The target is bacterial adenosylmethionine decarboxylase.

Target sequence: MGASIQPRTSSAPAAVKAKGFHVILDIAGVPAQVCEDDKGILDLLVRAATEAGTNVINSCRYHFGHNSPPGCTCFVMLDESHISAHSYADLGLLAIDVFTCGDTAESKADVITEIICKWLPDVDIRVSRLPRFVLPPGGA

Starting minibinder sequence: GFEEFKKYAKELGILELKIKEEKDKVYLKFRYKEGYLRPYSLDIVDNENIAEKIKEVIEEVAKSI

Here is the predicted structure of the unmutated complex.
């Protein structure tokens, strides 16, 4: 990294701690009936959020109709962030993003991911892990 | 517990295998390249050799990667 940032002085650096954590799951090989099951996907995400210790505020689901590619989209509102899913039933693809916040953000996202993996075996998953709001020392 | 299977998976070119037994199931999670994984689950049935089934899944995954 060609950063111009100088090492901090001898005091312990104020650790630049992420304000949230994002796990992005790109899932392939998903059966079409699973992709179209907006209720089943939403129920999974709500259960995963609850088991991970996040607090579900609201949720919604929508099954795509005649004028859209087949599939569904789901959203779970958490008091600290959210989880979303979007499927492409004709392609067997399911995109899930898990955004958690707070001091235990990463471990909560990992629990949610593990529950998803147990729910949907025999698929290929690309996992991207993104710490969010990694701020320089002195930031709010 | 499952260390022999994790070693076997690595010998066959799988980057990492995580195994967890819960209730009547064994959950497998294969990391076959950086950032990619494939989960599996197997039922534990009294008259079936679960170790043989785990080995067969490991070999099938290794062949497909």
């Amino acid at each position: 990294m060609g950063a111009s940032i100088q090492p901090r002085t001898s005091s312990a650096p104020a650790a630049v701690k992420a304000k949230g954590f994002h796990v992005i799951l790109d899932i392939a090989g998903v059966p079409a009936q699973v992709c179209e099951d907006d209720k089943g996907i939403l129920d999974l995400l709500v259960r995963a959020a609850t088991e991970a210790g996040t607090n579900v505020i609201n949720s919604c689901r929508y099954h795509f109709g005649h004028n859209s590619p087949p599939g569904c989209t789901c959203f779970v509102m958490l008091d600290e962030s959210h989880i979303s899913a979007h499927s492409y039933a004709d392609l067997g693809l399911l995109a899930i993003d898990v955004f958690t916040c707070g001091d235990t953000a990463e471990s909560k996202a990992d629990v949610i991911t593990e529950i998803i993996c147990k729910w949907l075996p025999d698929v290929d998953i690309r996992v991207s892990r993104l710490p969010r709001f990694v701020l320089p020392p002195g930031g709010a | 517990g499952f260390e022999e299977f994790k070693k076997y998976a690595k010998e066959l070119g799988i980057l990492e295998l995580k195994i967890k037994e819960e209730k009547d199931k064994v959950y497998l999670k294969f990391r076959y390249k950086e950032g990619y994984l494939r989960p599996y689950s197997l039922d534990i049935v009294d008259n079936e050799n679960i170790a043989e089934k785990i080995k067969e899944v490991i070999e099938e995954v290794a062949k497909s990667i």

Every structure and outcome here comes from computational prediction, and none has been measured.

## Glutamine at position 37

What does L37Q do to the starting design? It makes a far poorer predicted binder, so the start remains the incumbent, the best design so far.

L37 sits on the binder's third strand, pairing its backbone with target I125 and resting its side chain against I125 and V127. With glutamine there, the binder has no reliable placement on the target. A polar amide is probably a poor partner for those hydrophobic side chains.

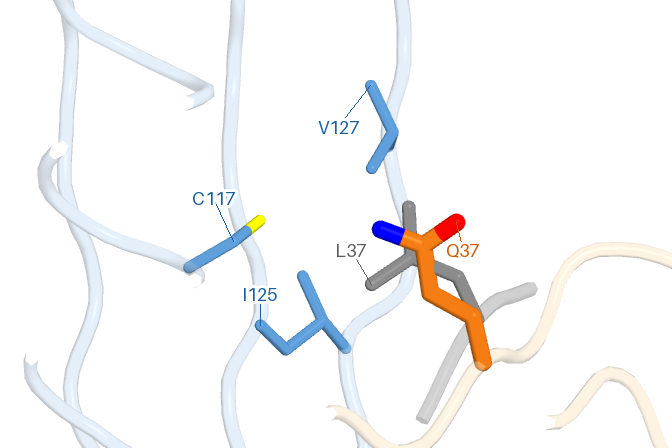
L37Q, with the old side chain in gray, the new one in orange, and target C117, I125 and V127 in blue. Dashes in these pictures mark polar contacts in a single prediction; a bond that most other predictions lack is treated as absent in the text.

## Two methionines and a charge reversal

How do K20M, K29M and E59K fare together? The variant is a better predicted binder and becomes the incumbent, carrying all three edits forward.

On the binder's first strand, K20 holds a positive charge near target K118, whereas M20 lies against E114 and K118. On the second strand, K29M gives up a salt bridge to target E114, keeps contact with C117 and adds K118. Binder K18 now bridges to E114, while L37 loses its side-chain contact with target I125. Position 59, in the binder's second helix, makes no lasting contact with either residue in place. Trading repulsion for packing plausibly helps, but no single edit can take the credit.

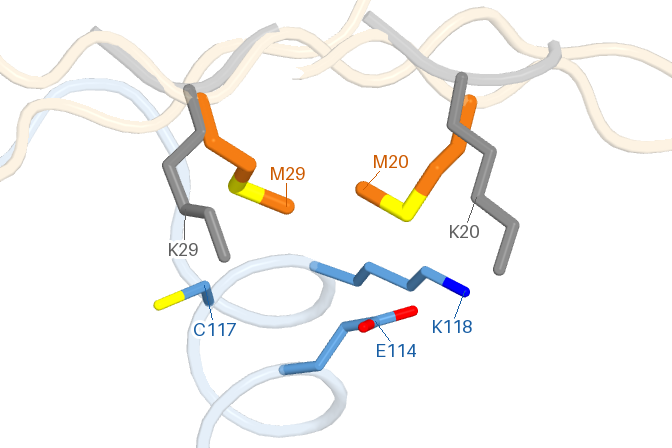
K20M and K29M beside target E114, C117 and K118.

## Two strands and the loop between them

What happens with Y27Q, G35K and R38T? The result is a much poorer predicted binder, and the edits are dropped.

In the incumbent, Y27 leans on target K118, the loop residue G35 shares a backbone hydrogen bond with V127, and R38 forms a salt bridge with D124. The variant cannot be positioned with confidence. Losing an aromatic ring, glycine's flexibility or the charge at position 38 could each be responsible.

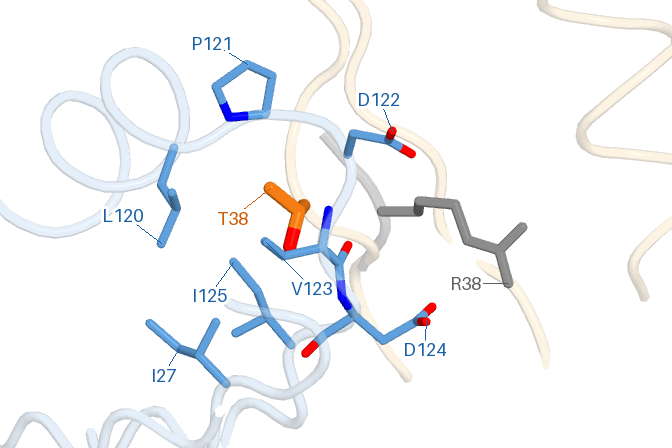
R38T, with the variant laid onto the earlier design's pose, near target I27 and L120 through I125.

## Alanine at position 39

How does the binder respond to P39A? It becomes a far poorer predicted binder, and proline stays.

P39, on the binder's third strand, nestles among target C117, P121, V123 and I125 while its backbone bonds to that of D122. With alanine, no convincing bound arrangement emerges. A lone methyl group probably covers too little of this nonpolar patch and offers no polar group in compensation.

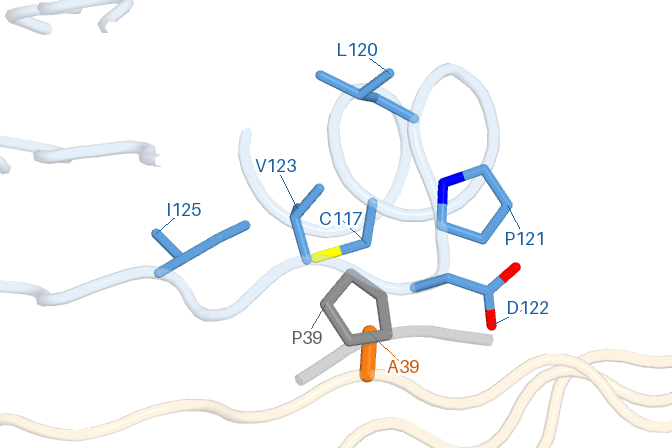
P39A among target C117, L120, P121, D122, V123 and I125.

## An edit on each of three strands

Where do E22D, M29R and S41T lead? To a much poorer predicted binder, leaving the incumbent unchanged.

Binder E22 forms a salt bridge with target K118, but the shorter D22 holds no steady contact. R29 keeps methionine's contact with target C117 and loses the one with K118. T41 settles against target P121, which serine only grazes. Letting go of K118 while adding a positive charge nearby is a plausible cause, though the edits are not separated.

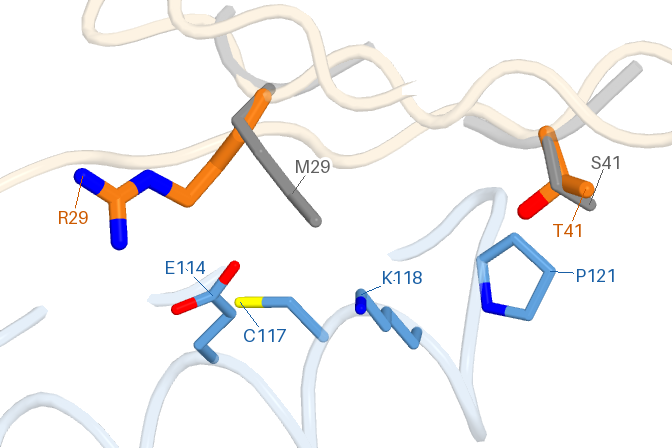
M29R and S41T with target E114, C117, K118 and P121.

## Rearranging the aromatics

What comes of combining Y27R, Y36W and L37F? This variant is a far poorer predicted binder and is set aside.

The incumbent's Y27 touches target K118, Y36 lies along R126, and L37 meets V127 while pairing with the backbone of I125. After the edits, the model is too uncertain to show new contacts. Arginine may repel K118, or the larger rings may crowd the paired strands.

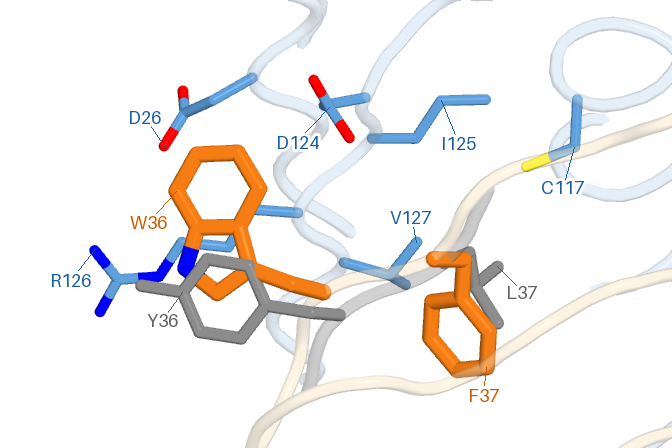
Y36W and L37F near target D26, C117 and D124 through V127.

## Glutamate at position 20

What is the effect of M20E alone? It gives a poorer predicted binder, so methionine is kept.

M20 rests against target E114 and K118, which carry opposite charges. Glutamate gains a salt bridge to K118 but also puts negative charge beside E114. Binder K18 loses its own bridge to E114, while S41 picks up contact with target P121. Both lysine and glutamate at position 20 meet a like charge, which suggests why a neutral side chain suits this spot.

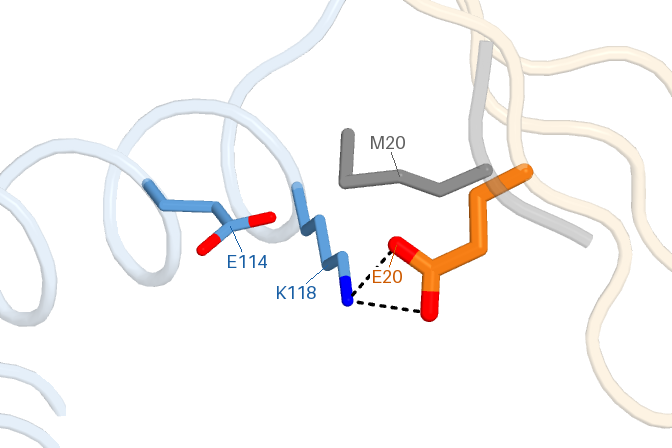
M20E beside target E114 and K118.

## Lysine at position 39

How does P39K compare with the incumbent? It is a better predicted binder and takes over as the incumbent.

Proline's broad nonpolar contact narrows to target V123, but lysine adds hydrogen bonds to the backbone of C117 and L120. Its own backbone now bonds with V123 as well as D122. Target C117 lies near the end of a helix, where exposed carbonyl oxygens welcome a positive group, so lysine may be capping that helix. Unlike proline, it also has a backbone NH to offer for strand pairing.

Elsewhere, binder Y27 gains contact with target P121, Y36 hydrogen-bonds to R126, and L37 reaches C117. The improvement comes despite binder K18 losing its bridge to E114 and M20 parting from E114 and K118.

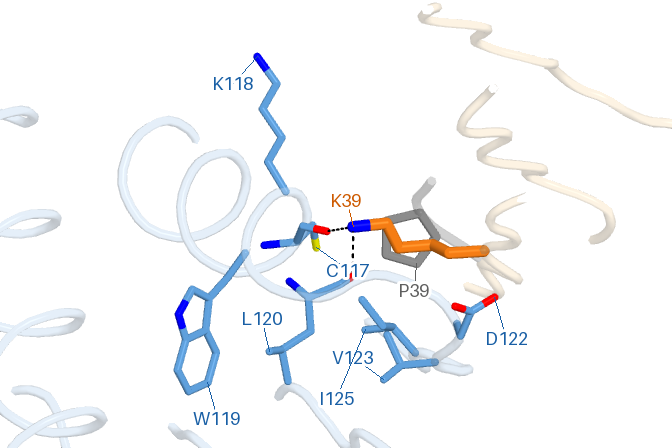
P39K with target C117 through L120, D122, V123 and I125.

## Conservative swaps along the third strand

What do L37I, R38K and S41A add up to? Together they make a poorer predicted binder, and the incumbent stands.

I37 preserves leucine's backbone bond and side-chain contact with target I125 but no longer touches C117. K38 keeps the salt bridge to target D124 without arginine's additional packing. A41 retains a backbone hydrogen bond to target D122 but lacks the hydroxyl through which serine also bonds to it. Each edit sheds something, and this variant alone cannot say which loss matters.

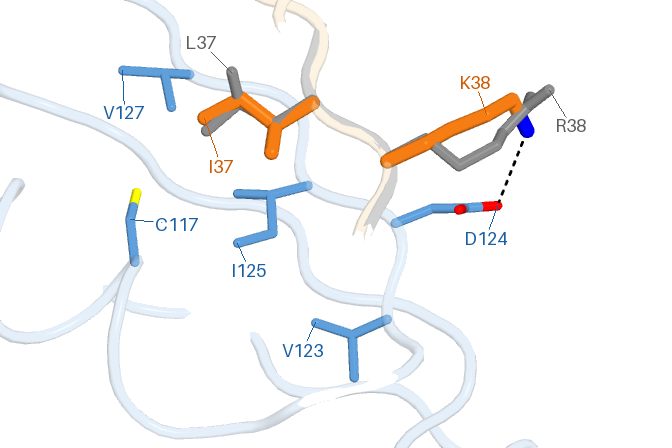
L37I and R38K against target C117, V123, D124, I125 and V127.

## Tryptophan at position 37

And what about L37W? A poorer predicted binder results, and the edit is not kept.

The backbone bond to target I125 survives, but leucine's side-chain contacts with C117 and I125 disappear. Tryptophan has plenty of hydrophobic surface, so the likely problem is shape: its broad, rigid ring does not seem to fit where leucine does.

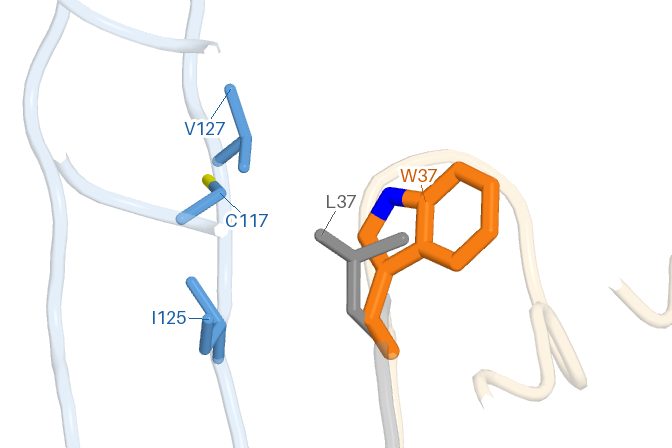
L37W near target C117, I125 and V127.

## Changing polarity along the third strand

How does the design take L37S, R38E and S41V? It ends up a far poorer predicted binder, and all three are discarded.

In the incumbent, L37 engages target C117 and I125, R38 pairs with D124, and S41 bonds to D122. The variant finds no dependable docking position. Serine removes hydrophobic bulk, glutamate would face the negative D124, and valine has no hydroxyl for D122, so any of them could contribute.

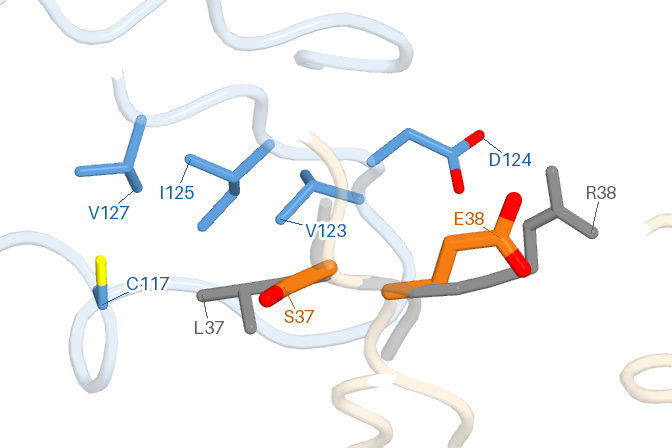
L37S and R38E, with the variant laid onto the earlier design's pose, beside target C117, V123, D124, I125 and V127.

## Isoleucine at position 37

What does L37I do by itself? It yields a better predicted binder, which becomes the new incumbent.

I37 keeps the backbone bond and side-chain contact with target I125 and gives up C117, so the contacts do not explain the gain. One possibility is that isoleucine, which branches close to the backbone and favors strands, steadies the pairing. The result also suggests that the earlier setback with L37I, R38K and S41A comes from one or both of the other edits.

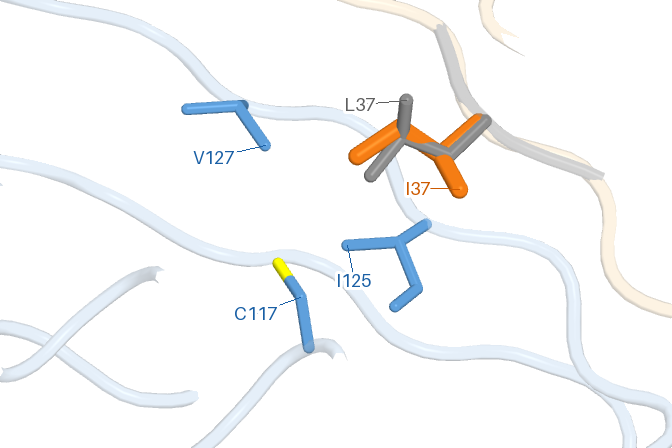
L37I beside target C117, I125 and V127.

## Tyrosine at position 41

What follows from S41Y? The variant is a much poorer predicted binder, so serine remains.

Binder S41 hydrogen-bonds to target D122 through both its backbone and its side chain. With tyrosine, the complex can no longer be modelled reliably. Tyrosine has a hydroxyl too, but carries it at the far end of a ring that is probably too large to sit beside this target loop.

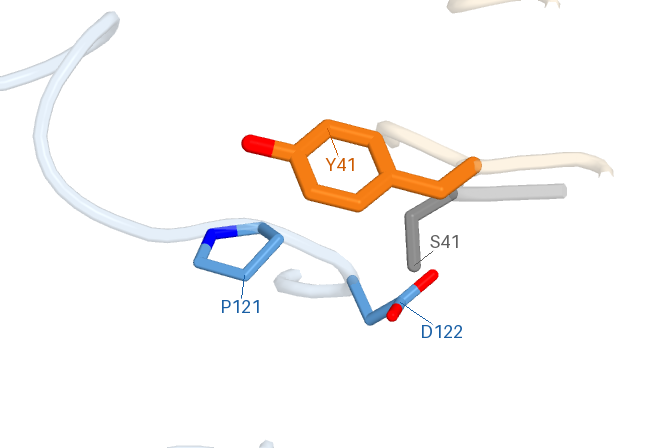
S41Y next to target P121 and D122.

## Proline at position 39

With I37 in place, how does K39P turn out? Restoring proline makes a poorer predicted binder, and lysine stays.

P39 again touches target C117, P121, V123 and I125 and pairs with the backbone of D122, but lysine's hydrogen bonds to C117, L120 and V123 are gone. Binder M20 returns to target E114 and K118, while E22 comes near the like charge of E114. Binder Y27 leaves P121, R38 loses its packing against D124, and S41 loses its backbone bond to D122. The reversal supports the idea that lysine's polar contacts, and the seating that comes with them, outweigh proline's wider packing.

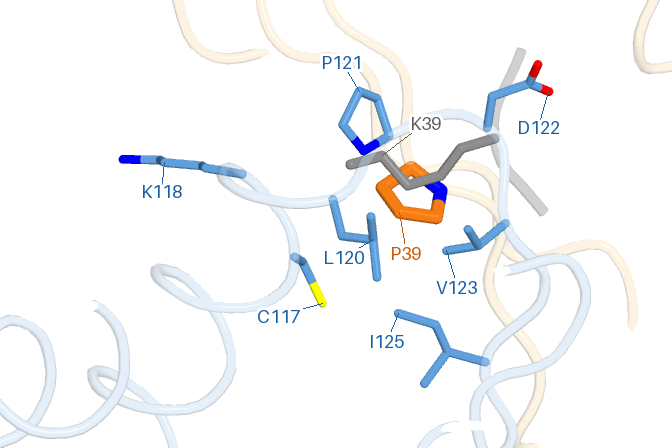
K39P among target C117, K118, L120 through V123, and I125.

## Threonine at position 39

Where does K39T leave the design? It is a far poorer predicted binder, and the incumbent holds.

T39 touches target C117 and P121 and hydrogen-bonds to the backbone of L120, D122 and V123. Binder M20 and E22 regain target K118, and M29 meets E114. These plentiful contacts do not readily explain so large a drop. Threonine does lack lysine's bond to the C117 backbone and its packing against V123, so it may be too short, as well as uncharged, to cap the helix.

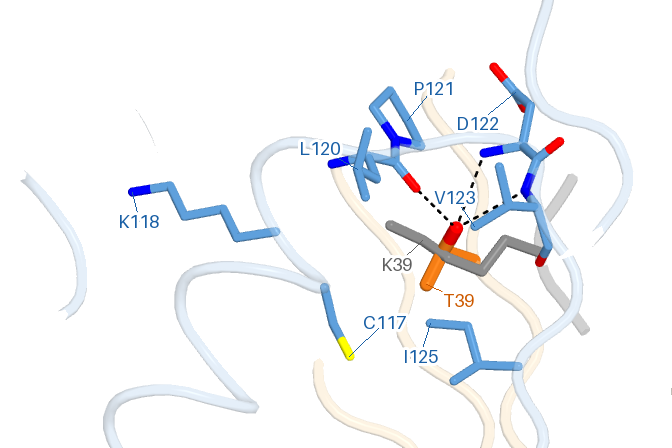
K39T among target C117, K118, L120 through V123, and I125.

## Histidine at position 38

What difference does R38H make? It produces a much poorer predicted binder, and arginine is retained.

Binder R38 lies against target D124 and forms a salt bridge with it, whereas the histidine variant has no trustworthy bound position. Histidine is shorter and mostly uncharged at neutral pH, so it probably supplies neither the reach nor the charge that suits D124.

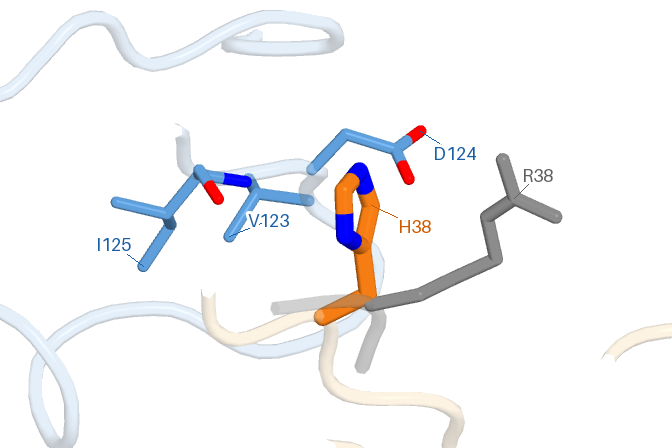
R38H, with the variant laid onto the earlier design's pose, near target V123, D124 and I125.

## Methionine at position 37

How does I37M measure up? It is a poorer predicted binder, so isoleucine stays.

M37 keeps both the backbone bond and the side-chain contact with target I125 and adds C117, but binder K39 loses its packing against V123. Touching C117 evidently does not guarantee a gain, and the flexible methionine may support the strand less well than isoleucine.

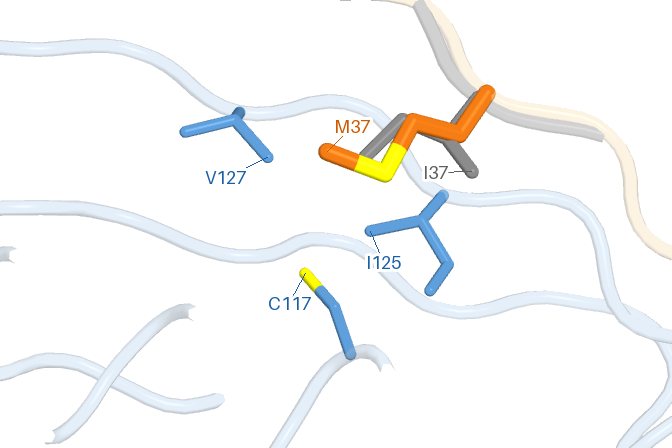
I37M beside target C117, I125 and V127.

## What the target wants from a binder

The best design overall carries K20M, K29M, L37I, P39K and E59K. It is a far better predicted binder than the start, and its interface is modelled with confidence.

Final sequence: GFEEFKKYAKELGILELKIMEEKDKVYLMFRYKEGYIRKYSLDIVDNENIAEKIKEVIKEVAKSI

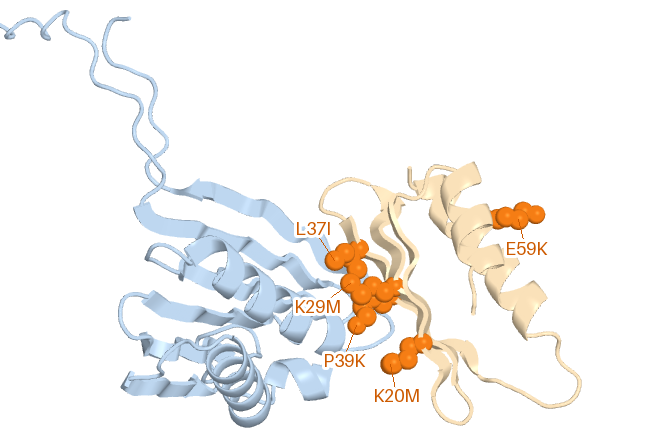
The whole final complex, with the target in pale blue, the binder in pale orange and the side chains that differ from the start as orange spheres.

The predictions favor a binder that lays a strand along target D122 to V127, held by backbone hydrogen bonds from binder G35, I37, K39 and S41. At position 37 they prefer a medium-sized aliphatic side chain against target I125, with isoleucine ahead of leucine and methionine. Tryptophan does worse than leucine, and glutamine far worse.

At binder position 38 they favor arginine, paired with target D124, and strongly disfavor histidine. Position 39 does best with lysine, which reaches the target backbone at C117 and L120. Proline is a weaker option there, and alanine and threonine are ones to avoid. Position 41 suits a small hydroxyl side chain beside target D122, with the bulk of tyrosine heavily penalized.

Around this core, binder Y27 rests on target P121 and Y36 engages R126, although neither tyrosine, nor G35, is tested alone. Near target E114 and K118, neutral methionine at binder position 20 is favored over glutamate, though that contact is absent from the final interface. Extra bulk and extra contacts are unreliable guides here: the predictions favor side chains whose shape, reach and charge fit the target's strand and the helix end beside it.